The site on this target, a transcription regulator AsnC/Lrp ligand binding domain-containing protein, posed a mixed chemical problem. An exposed strand edge offered backbone hydrogen bonds, while the neighbouring helix presented hydrophobic side chains interspersed with charged ones.

Target sequence: MGVVAFVSISLENHTEKLCHAFEAAVAAMPEVLACHNTTGQHDYLLHIVARDFDAYSEFVRNRLRTLPGVKELLSTLSMHEVKSSTKLHL

Starting minibinder, 94 residues: MVEVRLLERREIAPDVFRFRVEARSPEGRIKRENKIIRRIRRGGQNFYQARIPITPELRSGDPILDALLLVGLAAIVLLNGVIDELRFRFRPNN

A model of the two together, with the target as the first chain:
């Protein structure tokens, strides 16, 4: 059972230093299956897989939030759910 | 521990949902936000999309803002039918 996310990333600027730092940080993340440099309104598209929503939430909070120079995320998410409680532990 | 609850859930346009949420810290700080979730239907599958601004305050690890970030993600789970209610206690990440 898992979470599949496609996350579009906008950086604060497009300096070589920032882009390199962002790419290096993403390369160290096993949850990220692919990172594509894109054209248009966003700079990168990440393909992310996590084993469940709790893992994805932890990844967003602890990893994506701390990526250097990120101004905005556009998260597109599909879940193959397993209902296990009436409350989500976060 | 930050407590989060849903104040309102409304489909404001076809496949566009607005969640009004409140986060409350144990010290009594309260913050309310609107979260907008889009449903994209493709190939018989539903995808849920959220825009997440990364502000300096969010980067700092403020537990109220962390909880509000996670509520946006949890709202997707609610729309997908996995949970019946958005009411939880948020433990700050150590």
């Amino acid at each position: 059972m898992g979470v599949v996310a496609f996350v579009s990333i906008s950086l604060e600027n497009h300096t070589e230093k920032l882009c390199h730092a962002f790419e290096a940080a993403v390369a160290a993340m096993p949850e990220v299956l692919a990172c594509h440099n894109t054209t248009g309104q966003h700079d990168y598209l990440l393909h992310i897989v996590a084993r469940d929503f709790d893992a994805y939430s932890e990844f967003v909070r602890n990893r994506l939030r701390t990526l250097p120079g990120v101004k905005e995320l556009l998260s597109t998410l599909s879940m193959h759910e397993v209902k296990s409680s009436t409350k989500l532990h976060l | 521990m930050v407590e989060v609850r849903l104040l309102e859930r409304r489909e404001i346009a076809p496949d566009v949902f607005r969640f009004r949420v409140e986060a409350r810290s144990p010290e009594g700080r309260i913050k309310r936000e609107n979260k907008i979730i889009r449903r994209i239907r493709r190939g018989g599958q539903n995808f849920y999309q959220a825009r997440i601004p990364i502000t300096p305050e969010l980067r700092s690890g403020d537990p109220i803002l962390d909880a509000l970030l996670l509520v946006g993600l949890a709202a997707i789970v609610l729309l997908n039918g996995v949970i019946d209610e958005l009411r939880f206690r948020f433990r700050p990440n150590n």

In the starting design, the binder's fourth strand paired with the target strand from Leu73 to Leu77, and the following loop reached target Val70 and Lys71. The binder's second helix lay against target Phe53, Ser57, Val60 and Arg61. Each candidate was made from, and compared with, the best design at that point, called the template. All structures, and all gains, losses and ties in binding, were computed rather than measured.

## Candidate 1: position 82

The binder loop mutation p.Val82Trp left predicted binding about the same. Valine had rested against the target's own Val82, whereas tryptophan lay against target Met79 and Glu81. The larger side chain apparently traded one patch for another of similar value, and the template kept valine.

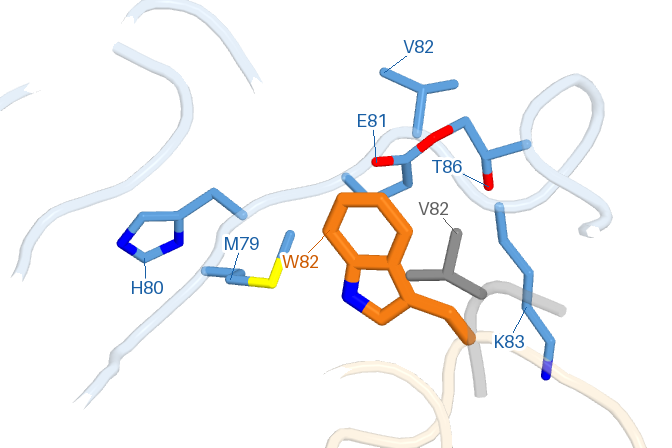
Binder p.Val82Trp, with the old side chain gray, the new one orange and target residues, including Met79, Glu81 and Val82, blue. These views use one predicted model apiece and draw its polar contacts as dashes; the text follows the consensus of the predictions, so the two can differ.

## Candidate 2: position 77

In the binder's second helix, p.Val77Arg was predicted to improve binding. Arginine preserved valine's packing against target Phe53 and Met79 and added salt bridges to target Asp54 and Glu81. Its hydrocarbon stem and charged tip probably suited a hydrophobic patch bordered by acids. This candidate became the template.

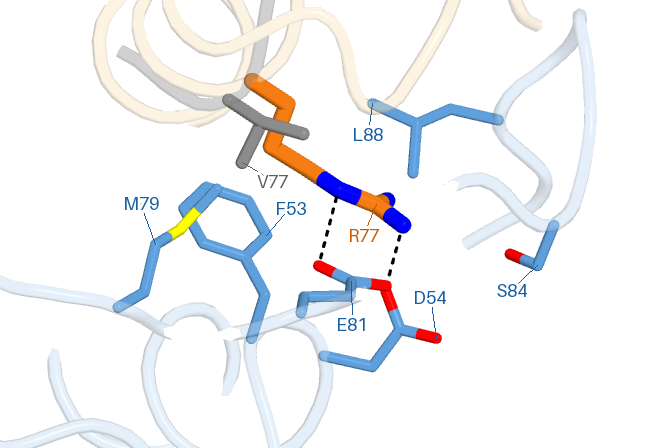
Binder p.Val77Arg with target Phe53, Asp54, Met79 and Glu81.

## Candidate 3: position 54

Computed binding went down sharply with p.Ile54Asp, in the loop after the binder's pairing strand. Isoleucine had nestled against target Val70, Lys71 and Leu73, with a backbone hydrogen bond to Lys71. The variant could not be placed reliably, so its contacts were unknown, but a carboxylate would plausibly be costly to bury there. Isoleucine stayed.

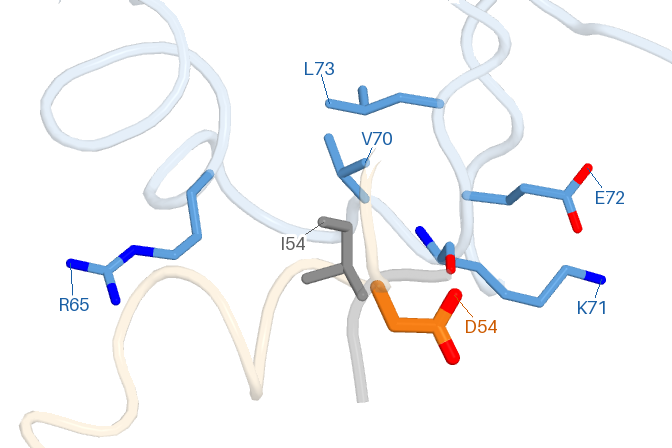
Binder p.Ile54Asp, overlaid on the template's pose, with target Val70, Lys71 and Leu73.

## Candidate 4: position 93

Near the binder's C terminus, p.Asn93Asp had no clear effect on expected affinity. Asparagine had only grazed target Arg61, while aspartate formed a salt bridge with it. An ion pair on a potentially mobile tail may barely repay the cost of ordering and desolvation. The mutation was not kept.

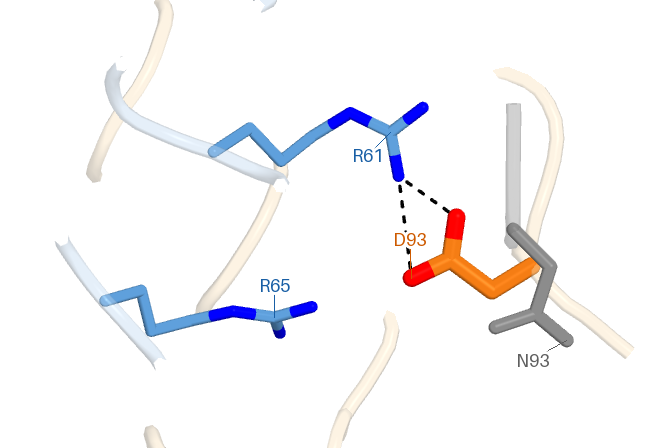
Binder p.Asn93Asp with target Arg61 and Arg65.

## Candidate 5: position 47

Predicted binding was stronger with p.Phe47Trp, on the binder's pairing strand. Phenylalanine had covered target Thr76 and Ser78; the larger indole also reached Val4, Phe6 and Leu77, suggesting better burial of the target's sheet face. Elsewhere, binder Asn46 and Val82 gained backbone hydrogen bonds to target Ser78 and Ser84, respectively, and binder Ile76 met target Met79. The mutation was carried forward.

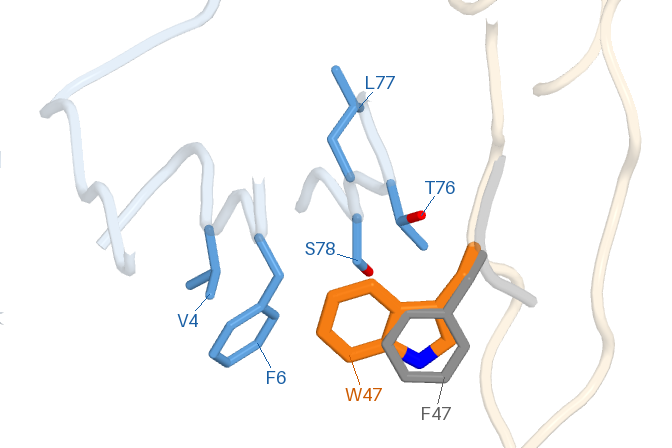
Binder p.Phe47Trp with target Val4, Phe6, Thr76, Leu77 and Ser78.

## Candidate 6: position 91

With p.Arg91His, computed binding was essentially unchanged. Arginine, in the binder's terminal loop, had skimmed target Arg61 and Leu90, and histidine only brushed Leu90. Neither side chain seemed engaged enough to matter, and the template retained arginine.

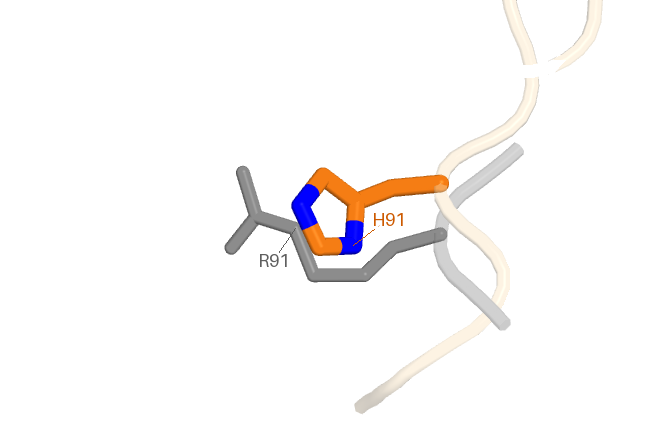
Binder p.Arg91His, with no target residue near enough to be drawn.

## Candidate 7: position 70

Shortening a side chain on the binder's second helix, p.Leu70Val, made little difference to predicted binding. Leucine had packed against target Ser57, Arg61 and Leu90, whereas valine scarcely reached Ser57 and Arg61. Binder Glu85 also lost contact with target Lys87. This packing appeared dispensable, although leucine remained in the template.

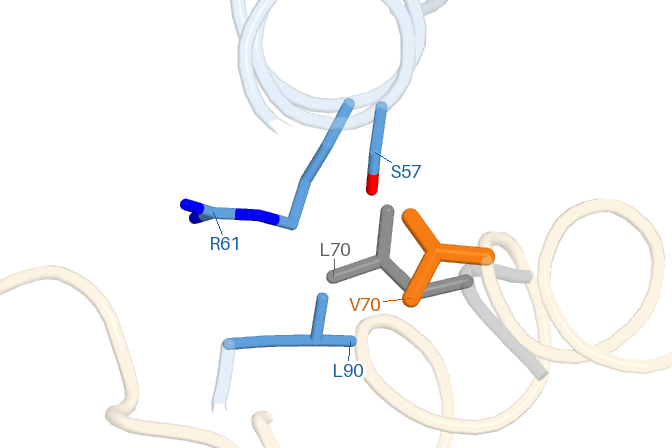
Binder p.Leu70Val with target Ser57, Arg61 and Leu90.

## Candidate 8: position 85

The binder loop mutation p.Glu85Ile was expected to reduce affinity. Glutamate had leaned on target Lys87, while isoleucine found no lasting partner. Binder Arg77 and Val82 lost their interactions with target Glu81, and binder Leu69 left target Val60. Binder Arg59 and Asp66 did gain polar contacts with target Arg65 and Arg61, respectively. Removing an acid near a lysine may have contributed, but the scattered changes obscured the cause. Glutamate was retained.

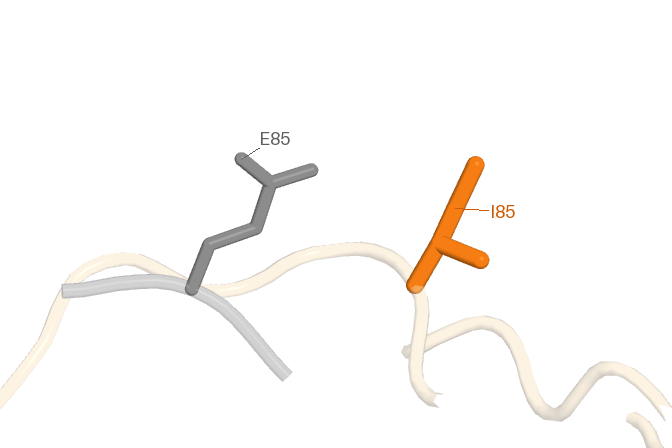
Binder p.Glu85Ile, with the old binder overlaid on the new pose and no target residue close enough to show.

## Candidate 9: position 50

Computed binding went up with p.Ala50Leu, in the middle of the binder's pairing strand. Both residues made the same backbone hydrogen bond with target Ser75, and binder Arg89 lost its backbone bond to target Leu90, so the contacts did not explain the gain. Leucine's greater preference for strands may have steadied the pairing. It joined the template.

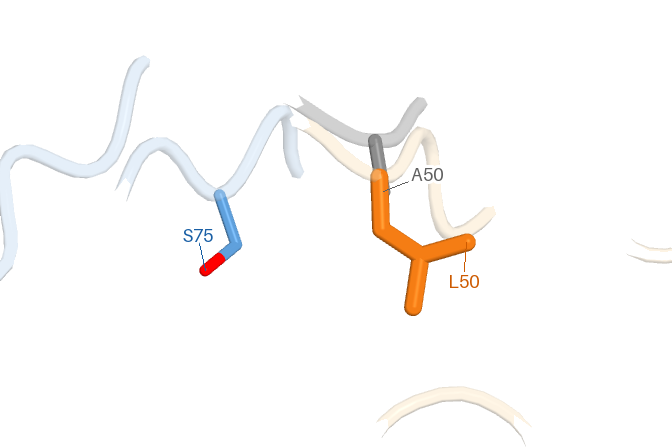
Binder p.Ala50Leu with target Ser75.

## Candidate 10: position 66

On the binder's second helix, p.Asp66Tyr was predicted to impair binding severely. Aspartate had formed a salt bridge with target Arg61; tyrosine still touched that arginine but could not balance its charge. Binder Leu70 also lost its packing there, and binder Arg77 its bridge to target Asp54. This basic part of the target helix seemed to need a compact acidic partner, and aspartate stayed.

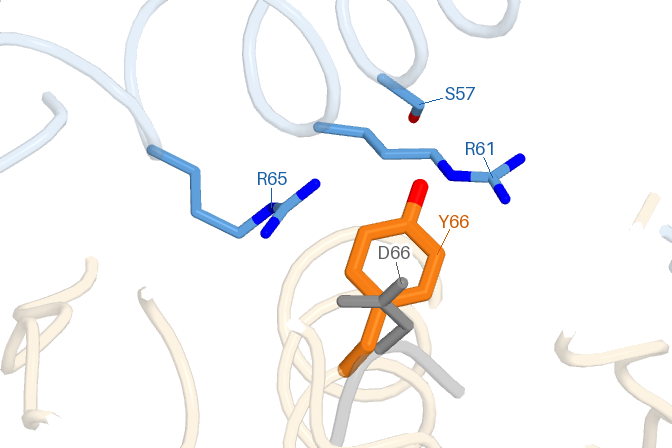
Binder p.Asp66Tyr with target Ser57, Arg61 and Arg65.

## Candidate 11: position 76

Expected affinity held roughly steady with p.Ile76Val, in the same binder helix. Valine maintained isoleucine's contact with target Leu77 and also touched target Met79. Either branched hydrophobic side chain appeared adequate for this nonpolar surface, and the template was left alone.

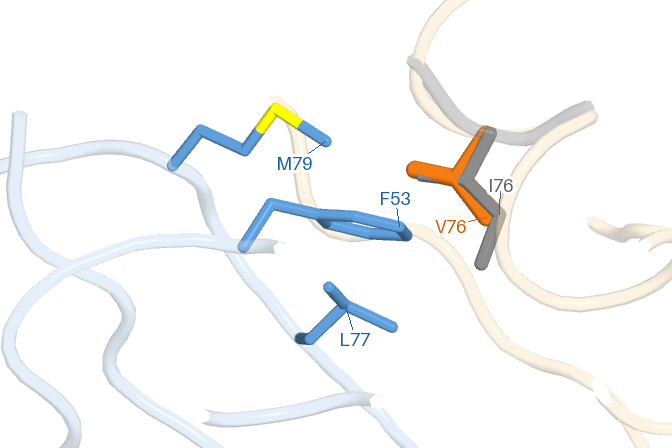
Binder p.Ile76Val with target Phe53, Leu77 and Met79.

## Candidate 12: positions 77 and 86

Predicted binding was weaker when the binder's helix mutation p.Arg77Tyr was combined with the loop mutation p.Leu86Tyr. Binder Tyr77 lay against target Phe53 and Met79 but lacked arginine's salt bridge to Asp54. Binder position 86 had no persistent target contact in either form.

Binder Ala74 gained packing against target Phe53, while binder Leu69, Val82 and Asp84 lost contacts with target Val60, Glu81 and Lys83, respectively. Lost charge pairing was a plausible cause, though the mutations could not be judged separately. Neither was kept.

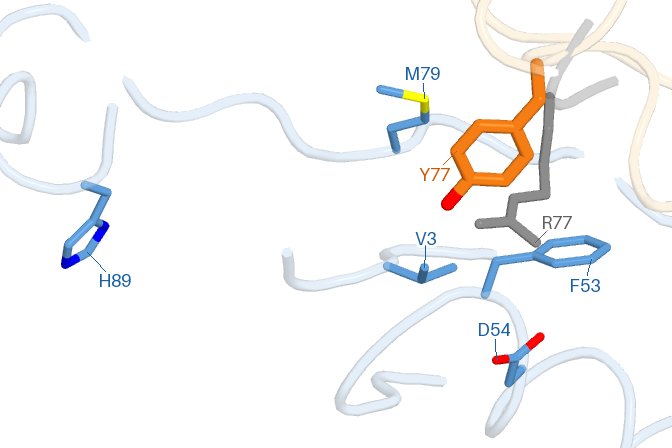
Binder p.Arg77Tyr with target Phe53, Asp54 and Met79.

## Candidate 13: position 50

Placing an acid in the binder's pairing strand, p.Leu50Asp, was predicted to impair binding. The backbone bond to target Ser75 survived, and binder Gln49, Leu69 and Leu73 even gained packing against target Thr76, Arg65 and Tyr56, respectively. The contacts thus offered no explanation, although aspartate's poor strand propensity would fit both this result and leucine's advantage over alanine. Leucine remained.

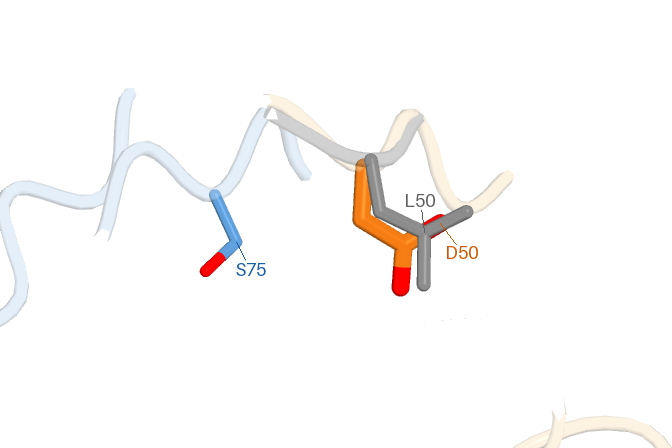
Binder p.Leu50Asp with target Ser75.

## Candidate 14: position 48

On the same binder strand, p.Tyr48Glu left computed binding about level. Glutamate preserved tyrosine's backbone hydrogen bond with target Leu77, although binder Leu69 slipped away from target Val60. This position probably contributed mostly through its main chain. The template kept tyrosine.

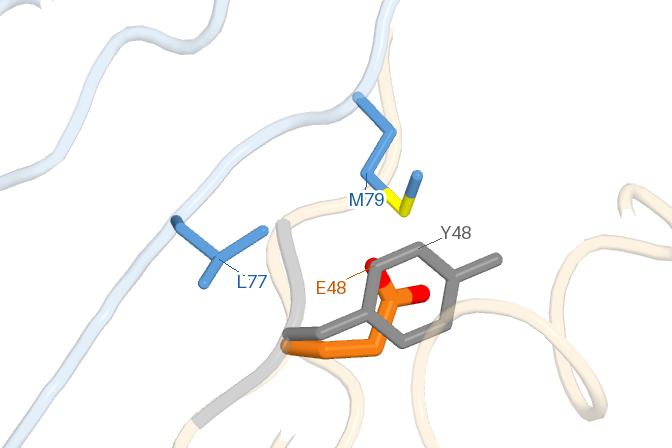
Binder p.Tyr48Glu with target Leu77 and Met79.

## Candidate 15: position 54

The binder loop mutation p.Ile54Tyr was expected to reduce affinity greatly. Tyrosine retained isoleucine's contacts with target Arg65, Val70, Lys71 and Leu73 and added hydrogen bonds to the target backbone at Leu64 and Arg65. Binder Leu73 and Asp84 gained packing too, but binder Leu58 lost target Arg65, and binder Arg77 lost its bridge to target Asp54. The bulky ring may have disturbed the surrounding fit, and it was not adopted.

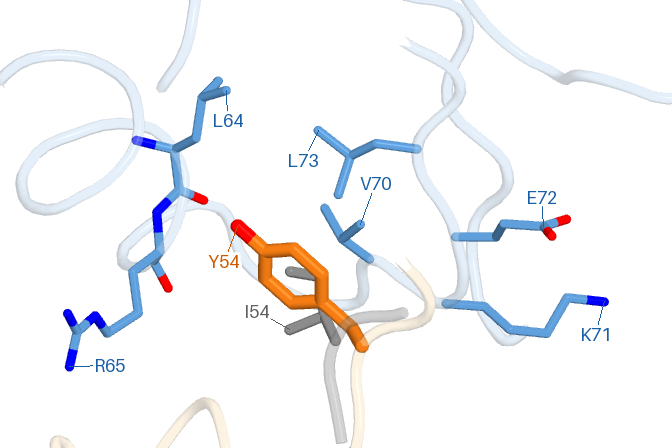
Binder p.Ile54Tyr with target Leu64, Arg65, Val70, Lys71 and Leu73.

## Candidate 16: position 54

With p.Ile54Pro, predicted binding was far weaker. Proline, which has no amide hydrogen, lost the backbone bond to target Lys71 and, of isoleucine's packing partners, kept only that lysine. Binder Arg51, Arg59 and Arg77 also lost interactions with target Glu72, Val70 and Asp54, respectively. Together with the aspartate and tyrosine results, this suggested a need for both aliphatic fit and an ordinary backbone. Isoleucine stayed.

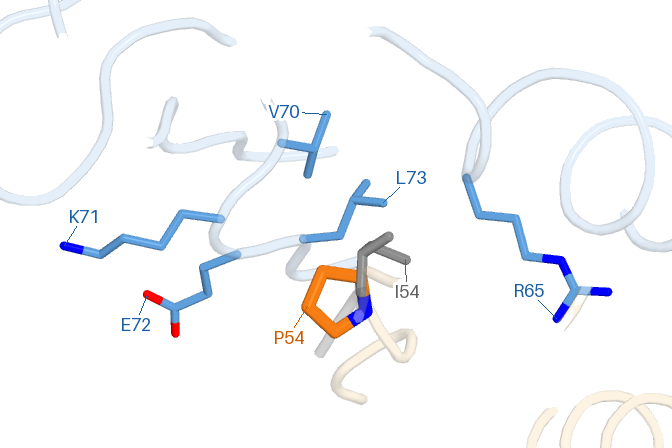
Binder p.Ile54Pro with target Arg65, Val70, Lys71, Glu72 and Leu73.

## Candidate 17: position 82

Computed binding hardly moved with p.Val82His. In this template, the binder's loop valine touched target Glu81; histidine kept that contact, hydrogen-bonded to the same residue's backbone and reached target Met79. As with tryptophan, contact with this patch seemed to bring little, and the mutation was set aside.

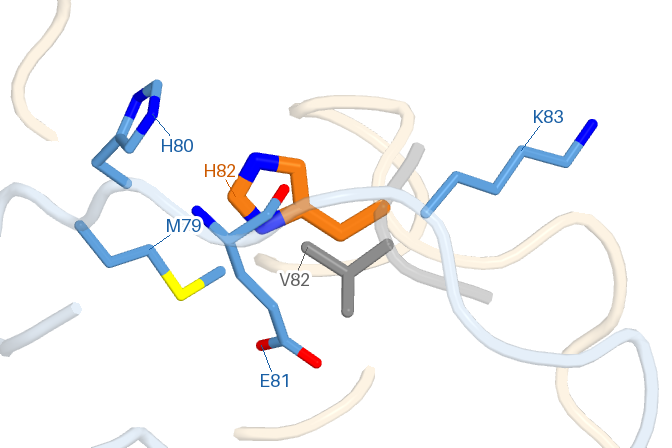
Binder p.Val82His with target Met79, His80, Glu81 and Lys83.

## Candidate 18: positions 71 and 82

Together, p.Val71Ala in the binder's second helix and p.Val82Asp in the following loop were expected to enhance affinity. Binder position 71 had no stable target contact before or after. Aspartate gave up valine's packing against target Glu81 and only grazed target Met79, while binder Asp84 lost its salt bridge to target Lys83. The contacts did not account for the gain, and neither mutation could be credited alone. Both entered the template.

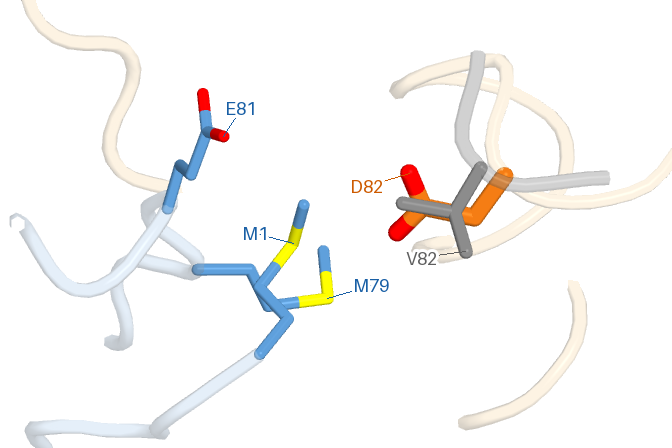
Binder p.Val82Asp with target Met1, Met79 and Glu81.

## Candidate 19: position 73

Predicted binding was much the same after p.Leu73Phe, in the binder's second helix. Phenylalanine kept leucine's contacts with target Phe53, Ser57 and Val60 and extended to target Tyr56 and Leu77, but binder Ile52 lost its packing against target Leu73. The changes may have offset each other, and leucine was retained.

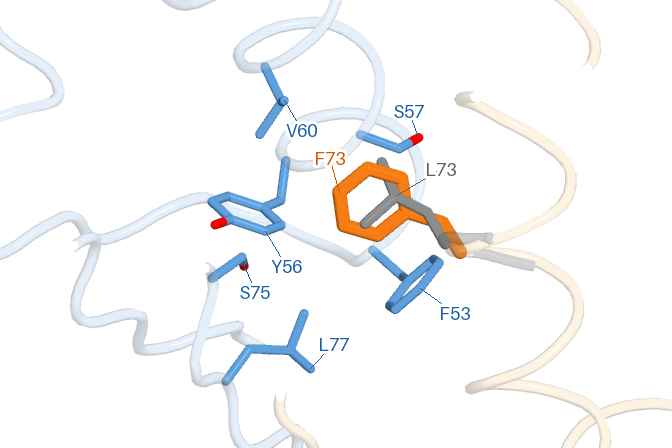
Binder p.Leu73Phe with target Phe53, Tyr56, Ser57, Val60 and Leu77.

## The resulting design

Candidate 18 was the best overall, with far stronger predicted binding than the starting design and a confidently modelled interface. It carried p.Phe47Trp, p.Ala50Leu, p.Val71Ala, p.Val77Arg and p.Val82Asp.

Final sequence: MVEVRLLERREIAPDVFRFRVEARSPEGRIKRENKIIRRIRRGGQNWYQLRIPITPELRSGDPILDALLLAGLAAIRLLNGDIDELRFRFRPNN

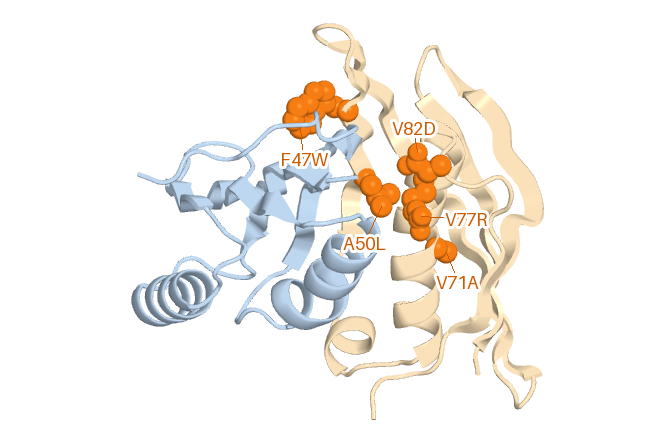
The whole final complex, with the target pale blue, the binder pale orange and side chains that differ from the start as orange spheres.

## What the target favored

The predictions favored a binder whose backbone at positions 48, 50, 52 and 54 paired with target Leu77, Ser75, Leu73 and Lys71. Along that binder segment, they preferred tryptophan at 47 to cover the target's sheet, leucine at 50, and isoleucine at 54, where acidic, aromatic and proline replacements all carried large penalties.

On the binder helix, they favored a hydrophobic centre flanked by complementary charges: aspartate at 66 facing target Arg61 and Arg65, nonpolar side chains at 73 and 76 against target Phe53, Val60 and Leu77, and arginine at 77 reaching across target Phe53 to Asp54. Binder positions 70, 73 and 76 tolerated modest changes in size, while Ala71 and Asp82 were supported only as a pair.

Added contacts at binder positions 82 and 93 brought no clear predicted benefit. The predictions argued most strongly against replacing binder Ile54 or exchanging binder Asp66 for an aromatic, and also against aspartate at binder position 50 or isoleucine in place of binder Glu85.